# Mutations at the interface between a nanobody and a PqqD family protein

A glycine, lying in a strand with its backbone open to hydrogen bonding, marks the binding site on the target, a PqqD family protein from Sphingomonas. The binder is a 124-residue nanobody. However plausible they look, all structures and binding effects described here are computed predictions, not measurements.

Target sequence, which may be one domain of the protein: MSADNPTFVRARDLLEAELGDELVALDARDGLCFGFNDVATAIWRQLATPTALSDLVDHLVADYDVTPTQCREDVSAALEIMAEHRLIRTI

Starting nanobody: DVQLVESGGGLVQPGGSLRLSCAYSGSISSIAKMDWYRQAPGKERELVAGILILYIGGADSTNYADSVKGRFTISRDSAKNTVYLQMNSLKPEDTAVYYCNARKWVGSRLYDYWGQGTQVTVSS

Predicted structure:
Amino acid sequence: MSADNPTFVRARDLLEAELGDELVALDARDGLCFGFNDVATAIWRQLATPTALSDLVDHLVADYDVTPTQCREDVSAALEIMAEHRLIRTI
Amino acid sequence: DVQLVESGGGLVQPGGSLRLSCAYSGSISSIAKMDWYRQAPGKERELVAGILILYIGGADSTNYADSVKGRFTISRDSAKNTVYLQMNSLKPEDTAVYYCNARKWVGSRLYDYWGQGTQVTVSS
């Protein structure tokens, strides 16, 4: 059940600066910098609180006028990259 | 501090191409974004193209002003600490001084660093 619709939450506390629809961020503890494009920024903002994959997809489909299948692929790709950088964790 | 040195500007005919380079050095580990801006005489400096460093999101990490989309390409060679602007199909309205910009974290603040600029002149 939860493996099919995992819940994600932020795993790093970042200093953030908005540059238009993009976000740049810094983990002050280890000095790592991250750039978020507009889609990644939207995902990151949602993950301030625990958010299920289906809810992330639903939110972005409404905002970006894409098919649900394409949106899910894009969200999943972004989440994989965020997980690789330990920016998020699964609950 | 970050030092930025632009090169590759010059005089070119309409329809021609140039590649600008921006070599960055110094304390570069916390650079978050690098941009090209341009300023024509009597006009405000405007964003031309930008690239996010350590991009997160799986999609294109670059952005462009509408006036240059499809003609200009920003890229980065991290091994050479250099950002490029490939400019194709140049028009007289592209004539400007082109500036490299880096946004870098120093402590908790994001600072802008600027190069000296390189002149691009598109004229027959």

Numbering is sequential along each chain and follows no antibody scheme. Residues belong to the nanobody unless assigned to the target. Each step mutates the template, meaning the best design so far, and is compared with it.

## The target strands and the three CDRs

Step 1 makes L54E in CDR2, where Leu54 rests against target Cys33 and Phe34 and pairs its backbone with target Gly35. The mutation is predicted to be harmless but brings no gain, so it is not kept. Glu54 makes the same contacts, probably because backbone pairing does not require leucine and the glutamate's methylene groups can supply similar packing.

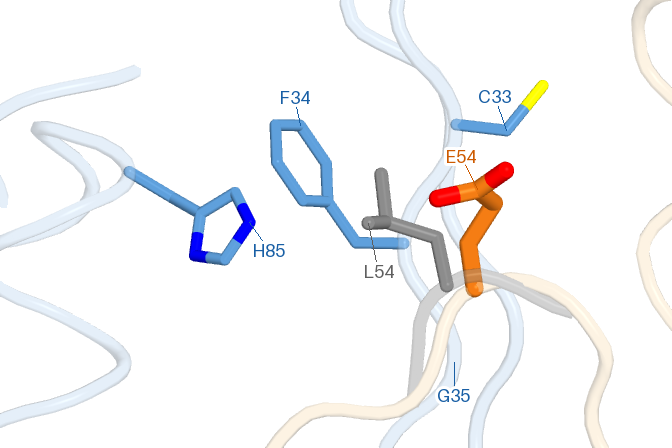
L54E beside target Cys33, Phe34 and Gly35, with the old side chain gray, the new one orange and target residues blue. Dashes in these pictures mark polar contacts in a single prediction; the text counts only contacts that most of the models share.

Step 2 combines Y55L in CDR2 with W105L in CDR3. Tyr55 lies against and hydrogen-bonds to target Asn37, while Trp105 covers target Leu15, Ala17, Val24, Ala25, Leu26 and Cys33. The calculation strongly disfavors the pair and finds no reliable binding pose. Lost aromatic surface is a possible cause, although the two effects cannot be separated.

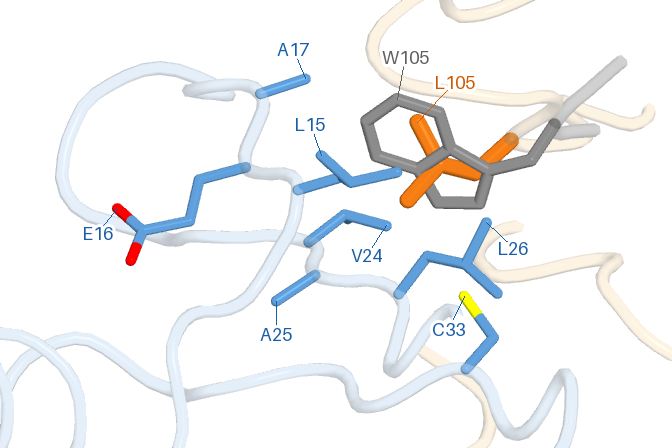
W105L with target Leu15, Ala17, Val24, Leu26 and Cys33.

Step 3 introduces A32F and K33I in CDR1. Ala32 touches target Val24, and Lys33 lies along target Leu19 and forms a salt bridge with target Glu22. Predicted affinity is much lower, and the complex cannot be modelled with confidence. Isoleucine cannot make the salt bridge, and phenylalanine may crowd a space that suits alanine.

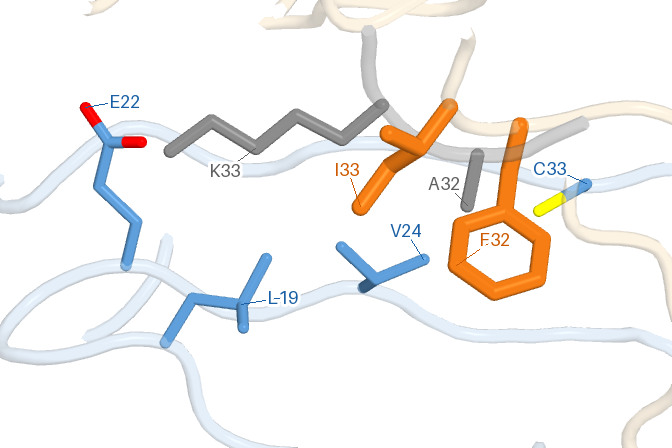
K33I and A32F near target Leu19, Glu22 and Val24.

Step 4 pairs Y55P, which removes the tyrosine bonded to target Asn37, with G107D, at a CDR3 glycine that grazes target Leu26. The variant is predicted to bind more tightly and becomes the template. Pro55 only brushes target Gly35 and Ile81, and Asp107 has no lasting partner, so contacts do not explain the gain. Proline may stiffen CDR2, but either mutation could be responsible.

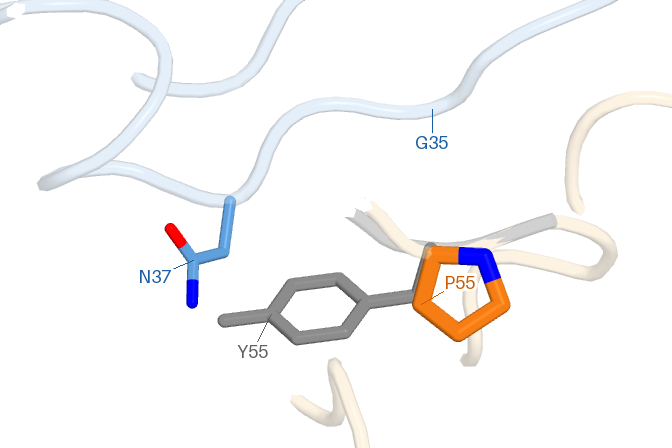
Y55P next to target Gly35 and Asn37.

Step 5 tests I56L with W105Y. Ile56 in CDR2 sits among target Phe34, Gly35, Phe36, Ile81, Met82 and Leu87, its backbone bonded to target Gly35 and Asn37; Trp105 covers the patch around target Val24. Together the mutations are predicted to be very harmful. Leu56 loses the packing on target Gly35, Ile81 and Met82 and the bond to target Asn37, and Leu52 leaves target Phe36. Tyr105 hydrogen-bonds to the backbone of target Leu15 but no longer packs against it or target Ala17. Shape, and not just chemical class, appears to matter at one or both sites.

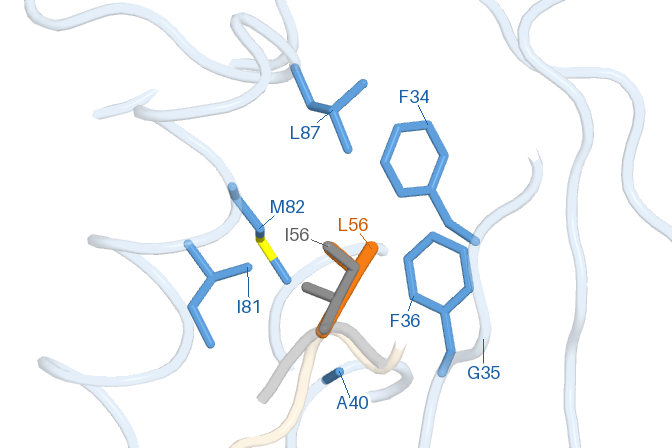
I56L among target Phe34, Phe36, Ile81, Met82 and Leu87.

## CDR2 along the strand edge

Step 6 makes L54Y. In this template, Leu54 engages the target only through its backbone bond to target Gly35. The calculation favors the mutation, and it is carried forward. Tyr54 keeps that bond and lies against target Cys33, although Trp105 loses that cysteine and Ile56 loses packing on target Gly35 and Ile81. The flat ring may cover the strand better than leucine does.

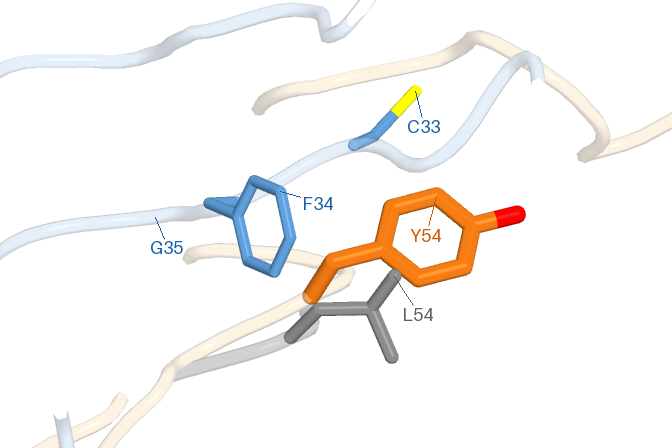
L54Y alongside target Cys33, Phe34 and Gly35.

Step 7, P55L, replaces a proline that only skims target Gly35. The variant is predicted to bind far more weakly, even though Leu55 gains contact with target Asn37. This suggests that proline contributes by restraining the backbone between two residues that both bond to the target strand.

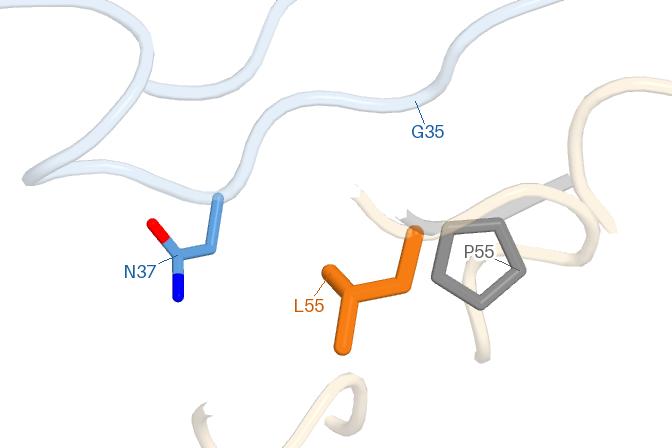
P55L with target Gly35 and Asn37.

Step 8 joins S30Y in CDR1 to Y54N. Ser30 makes glancing contact with target Cys33, on which Tyr54 rests. Predicted affinity is lower. Tyr30 reaches target Leu26, Gly31 and Cys33, and Asn54 bonds to the backbones of target Cys33 and Gly35. Asp60 gains a backbone hydrogen bond to target Asn37, while Ile56 trades packing on target Leu87 for target Gly35 and Ile81. The added contacts may not repay the loss of the ring at 54, though neither mutation is isolated.

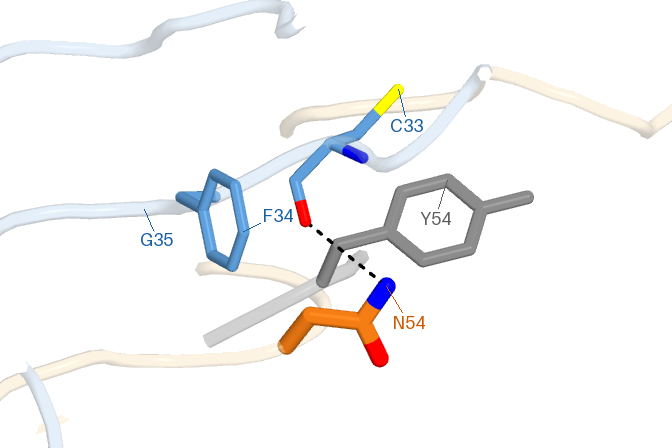
Y54N beside target Cys33, Phe34 and Gly35.

## CDR3 and the nonpolar face of the strands

Step 9 makes W105L alone, where Trp105 spans target Leu15 to Ala17 and Val24 to Leu26. The mutation is strongly disfavored by the calculation. Leu105 holds the second stretch and adds target Cys33 but gives up the first. Lys33 also leaves target Leu19, while Ile56 regains its backbone bond to target Asn37. The broad indole seems necessary to cover both strands.

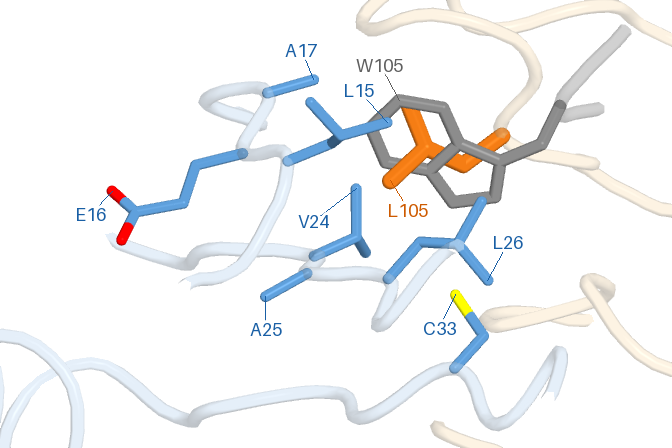
W105L with target Leu15 to Ala17, Val24 to Leu26 and Cys33.

Step 10 combines P55T and R103G. Pro55 lightly touches target Gly35, and Arg103 in CDR3 leans on target Leu19. Modelled binding is much weaker, with no dependable pose. Both mutations free the backbone, and glycine also removes the side chain that meets the target, so either could contribute.

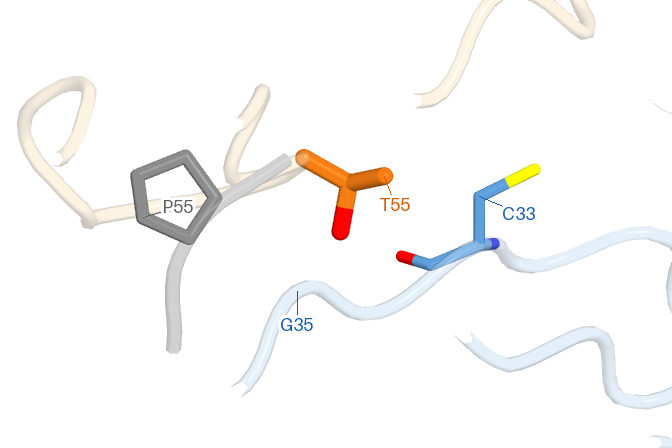
P55T, laid onto the template's pose, near target Cys33 and Gly35.

Step 11 applies Y54S and S108W. Tyr54 covers target Cys33, while Ser108 in CDR3 just reaches target Leu15, Leu26 and Ala28. The pair is predicted to be very harmful. Ser54 retains only the backbone bond, although Trp108 settles on target Leu15 and Ala28 and Ile56 regains target Ile81. As in step 8, a small polar residue at 54 may be costly, but the added tryptophan could also be at fault.

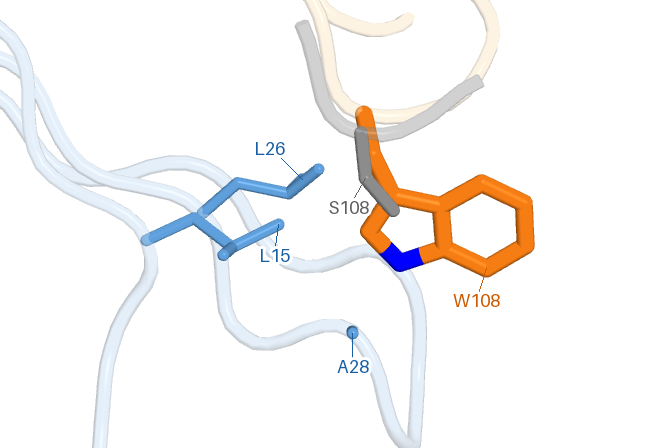
S108W with target Leu15, Leu26 and Ala28.

Step 12, L110F, enlarges a CDR3 leucine that contacts target Ala17. Predicted affinity falls sharply, and no trustworthy pose emerges. The rigid ring may not fit the space that leucine occupies.

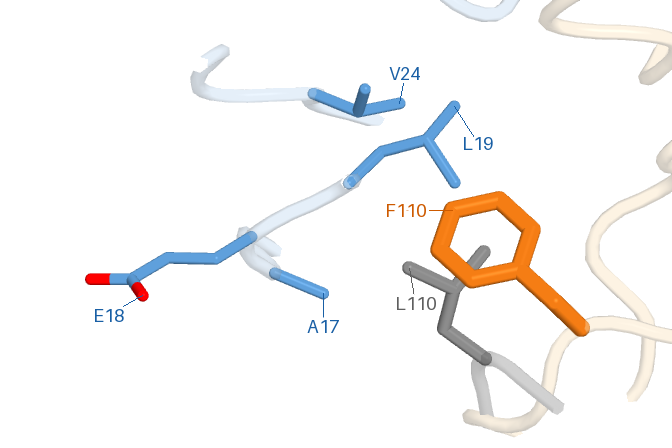
L110F near target Ala17, Leu19 and Val24.

## The strand–helix groove and its surroundings

Step 13 introduces I28T and G57M. Ile28 in CDR1 has no persistent target contact, and Gly57 in CDR2 grazes target Ile81. The pair is predicted to be helpful, and both mutations enter the template. Met57 reaches target Asn37 and the helical target residues Ala40, Ala78, Ile81 and Met82, while Ile56 exchanges packing on target Met82 for target Gly35. Thr28 still has no steady partner. Filling of a nonpolar groove by the flexible methionine is the likelier explanation, although G57M is not tested alone.

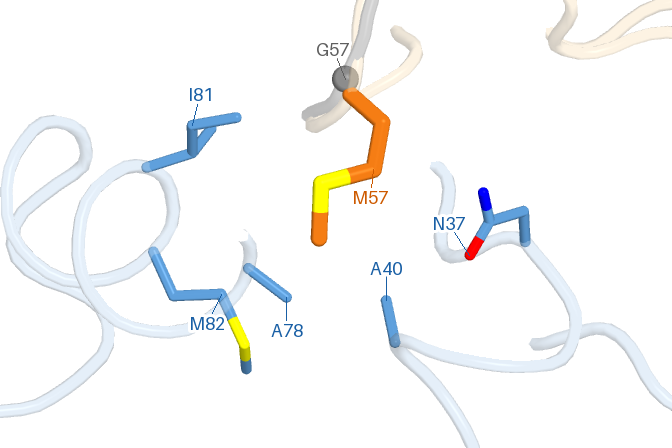
G57M among target Asn37, Ala40, Ala78, Ile81 and Met82.

Step 14 couples I56M with L110F. Ile56 contacts target Phe34 to Phe36, His85 and Leu87, with backbone hydrogen bonds to target Gly35 and His85; Leu110 touches target Ala17 and Val24. The calculation strongly disfavors the variant and cannot place it reliably. L110F did the same alone, so little can be concluded about methionine at 56.

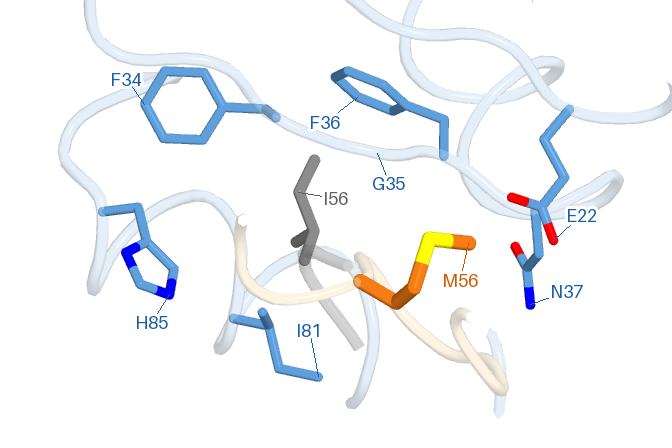
I56M with target Phe34, Gly35, Phe36, Ile81 and His85.

Step 15 makes L52I and P55K in CDR2. Leu52 lies against target Glu22, Gly35 and Phe36, and Pro55 skims target Gly35. The variant is expected to bind far more weakly, and its pose is uncertain. Losing proline may suffice, as step 7 suggests, though altered branching at 52 could add to the cost.

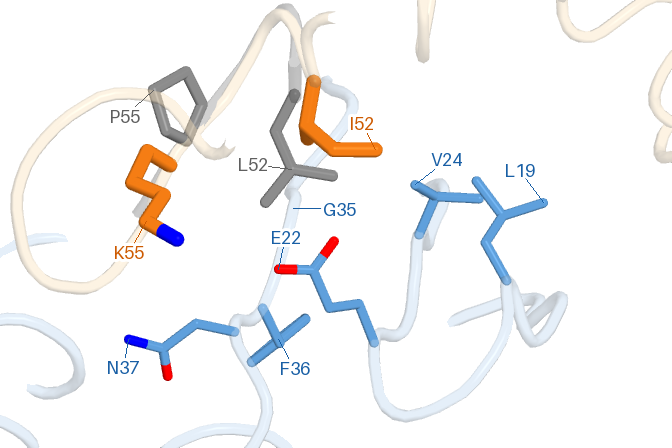
L52I and P55K near target Glu22, Gly35, Phe36 and Asn37.

Step 16, S30T, adds a methyl group to the serine that brushes target Cys33. Predicted affinity is essentially unchanged, and the template keeps serine. Thr30 meets target Cys33 more fully while Ile56 loses packing on target His85, small changes that may cancel.

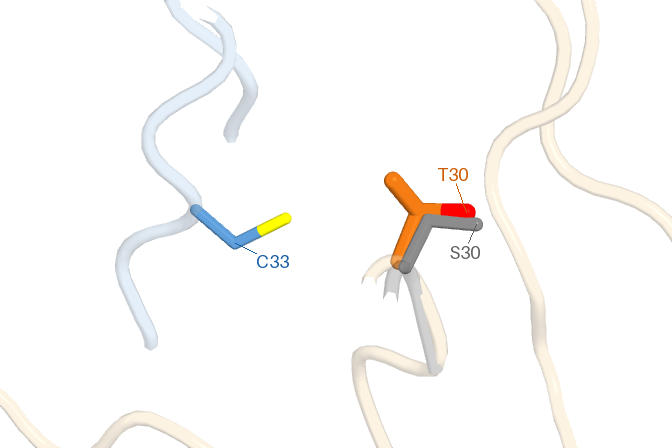
S30T beside target Cys33.

Step 17 combines the reversion Y54L with L110Y. Tyr54 rests on target Cys33, and Leu110 on target Ala17 and Val24. The pair is predicted to be very harmful and yields no credible pose. Earlier templates accommodate Leu54, so suspicion falls mainly on placing another aromatic ring at 110.

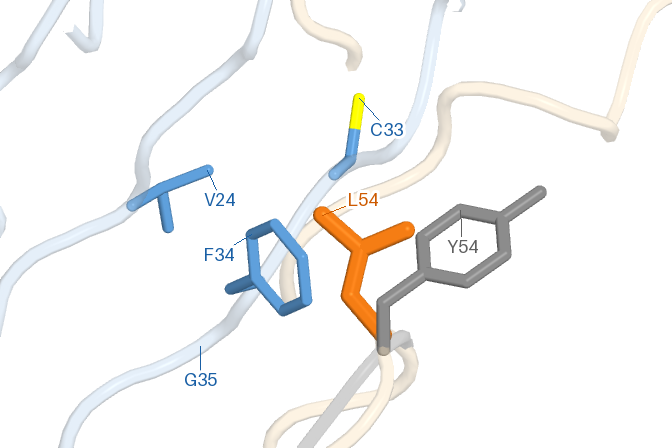
Y54L with target Val24, Cys33, Phe34 and Gly35.

Step 18 makes L52R, at the leucine lying against target Glu22, Gly35 and Phe36. Computed affinity is much lower, and the binding pose is unresolved. Despite the nearby glutamate, this position probably has too little room or solvent exposure for a long, charged side chain.

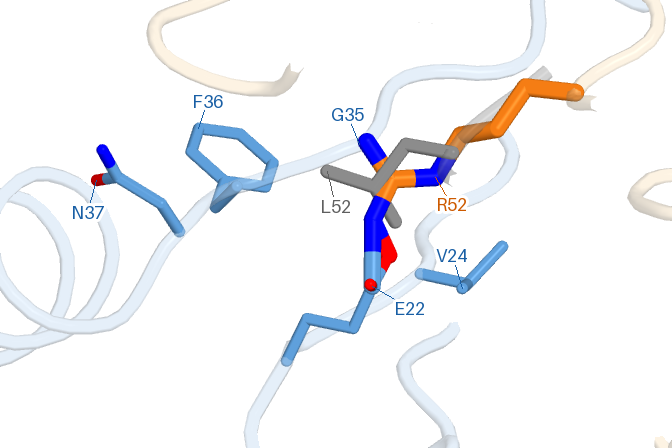
L52R near target Glu22, Val24, Gly35 and Phe36.

Step 19 pairs S30N, at the serine grazing target Cys33, with I56E, at the isoleucine set against target Phe34 to Phe36, His85 and Leu87. The calculation strongly disfavors the combination. Asn30 remains marginal, whereas Glu56 loses the packing and hydrogen bonds and merely brushes target Gly35 and Ile81. Met57 shifts from target Ala40 and Ala78 toward His85, Trp105 loses target Glu16, and Leu52 and Tyr54 pick up target Asn37 and Phe34, respectively. The cost of burying a carboxylate among nonpolar residues is the most plausible cause.

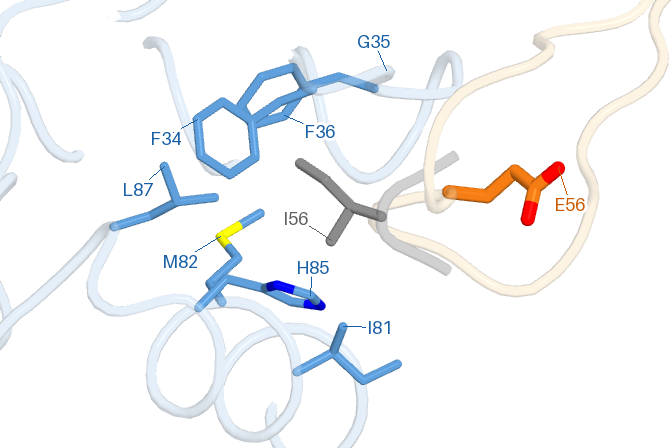
I56E among target Phe34, Phe36, Ile81, His85 and Leu87.

## The whole interface

The best design is the template from step 13, which carries I28T, L54Y, Y55P, G57M and G107D. It is predicted to bind far more tightly than the starting nanobody, and its interface is modelled with confidence.

Final nanobody: DVQLVESGGGLVQPGGSLRLSCAYSGSTSSIAKMDWYRQAPGKERELVAGILIYPIMGADSTNYADSVKGRFTISRDSAKNTVYLQMNSLKPEDTAVYYCNARKWVDSRLYDYWGQGTQVTVSS

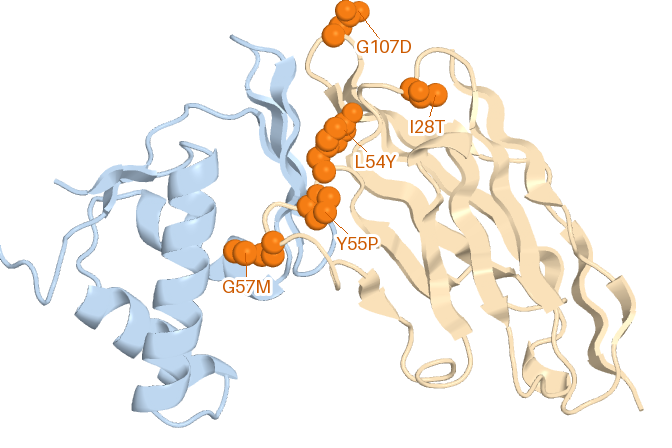
The final complex, with the target pale blue, the nanobody pale orange and side chains that differ from the start as orange spheres.

The predictions favor a CDR2 that pairs its backbone with target Gly35 through positions 54 and 56 and surrounds that pairing with nonpolar contacts. The preferred residues are leucine at 52, tyrosine at 54 over target Cys33, proline at 55, apparently for loop shape, and isoleucine at 56 against target Phe34, Phe36 and Leu87. Methionine at 57 extends the interface to the target's helices. On the face of the strands, the predictions favor a broad tryptophan at 105 and an aliphatic leucine at 110. They also retain a small Ala32 against target Val24, Lys33 and Arg103 along target Leu19, and polar bonds from Lys33 and framework Asn63 to target Glu22.

Single mutations argue against leucine at 55 or 105, arginine at 52 and phenylalanine at 110. Paired mutations argue, less directly, against charge or altered branching at 56, small polar residues at 54, and bulk at 32 combined with loss of the Lys33 salt bridge. Extra contacts from bulky residues at 30 or 108 bring no predicted net gain when Tyr54 is given up at the same time.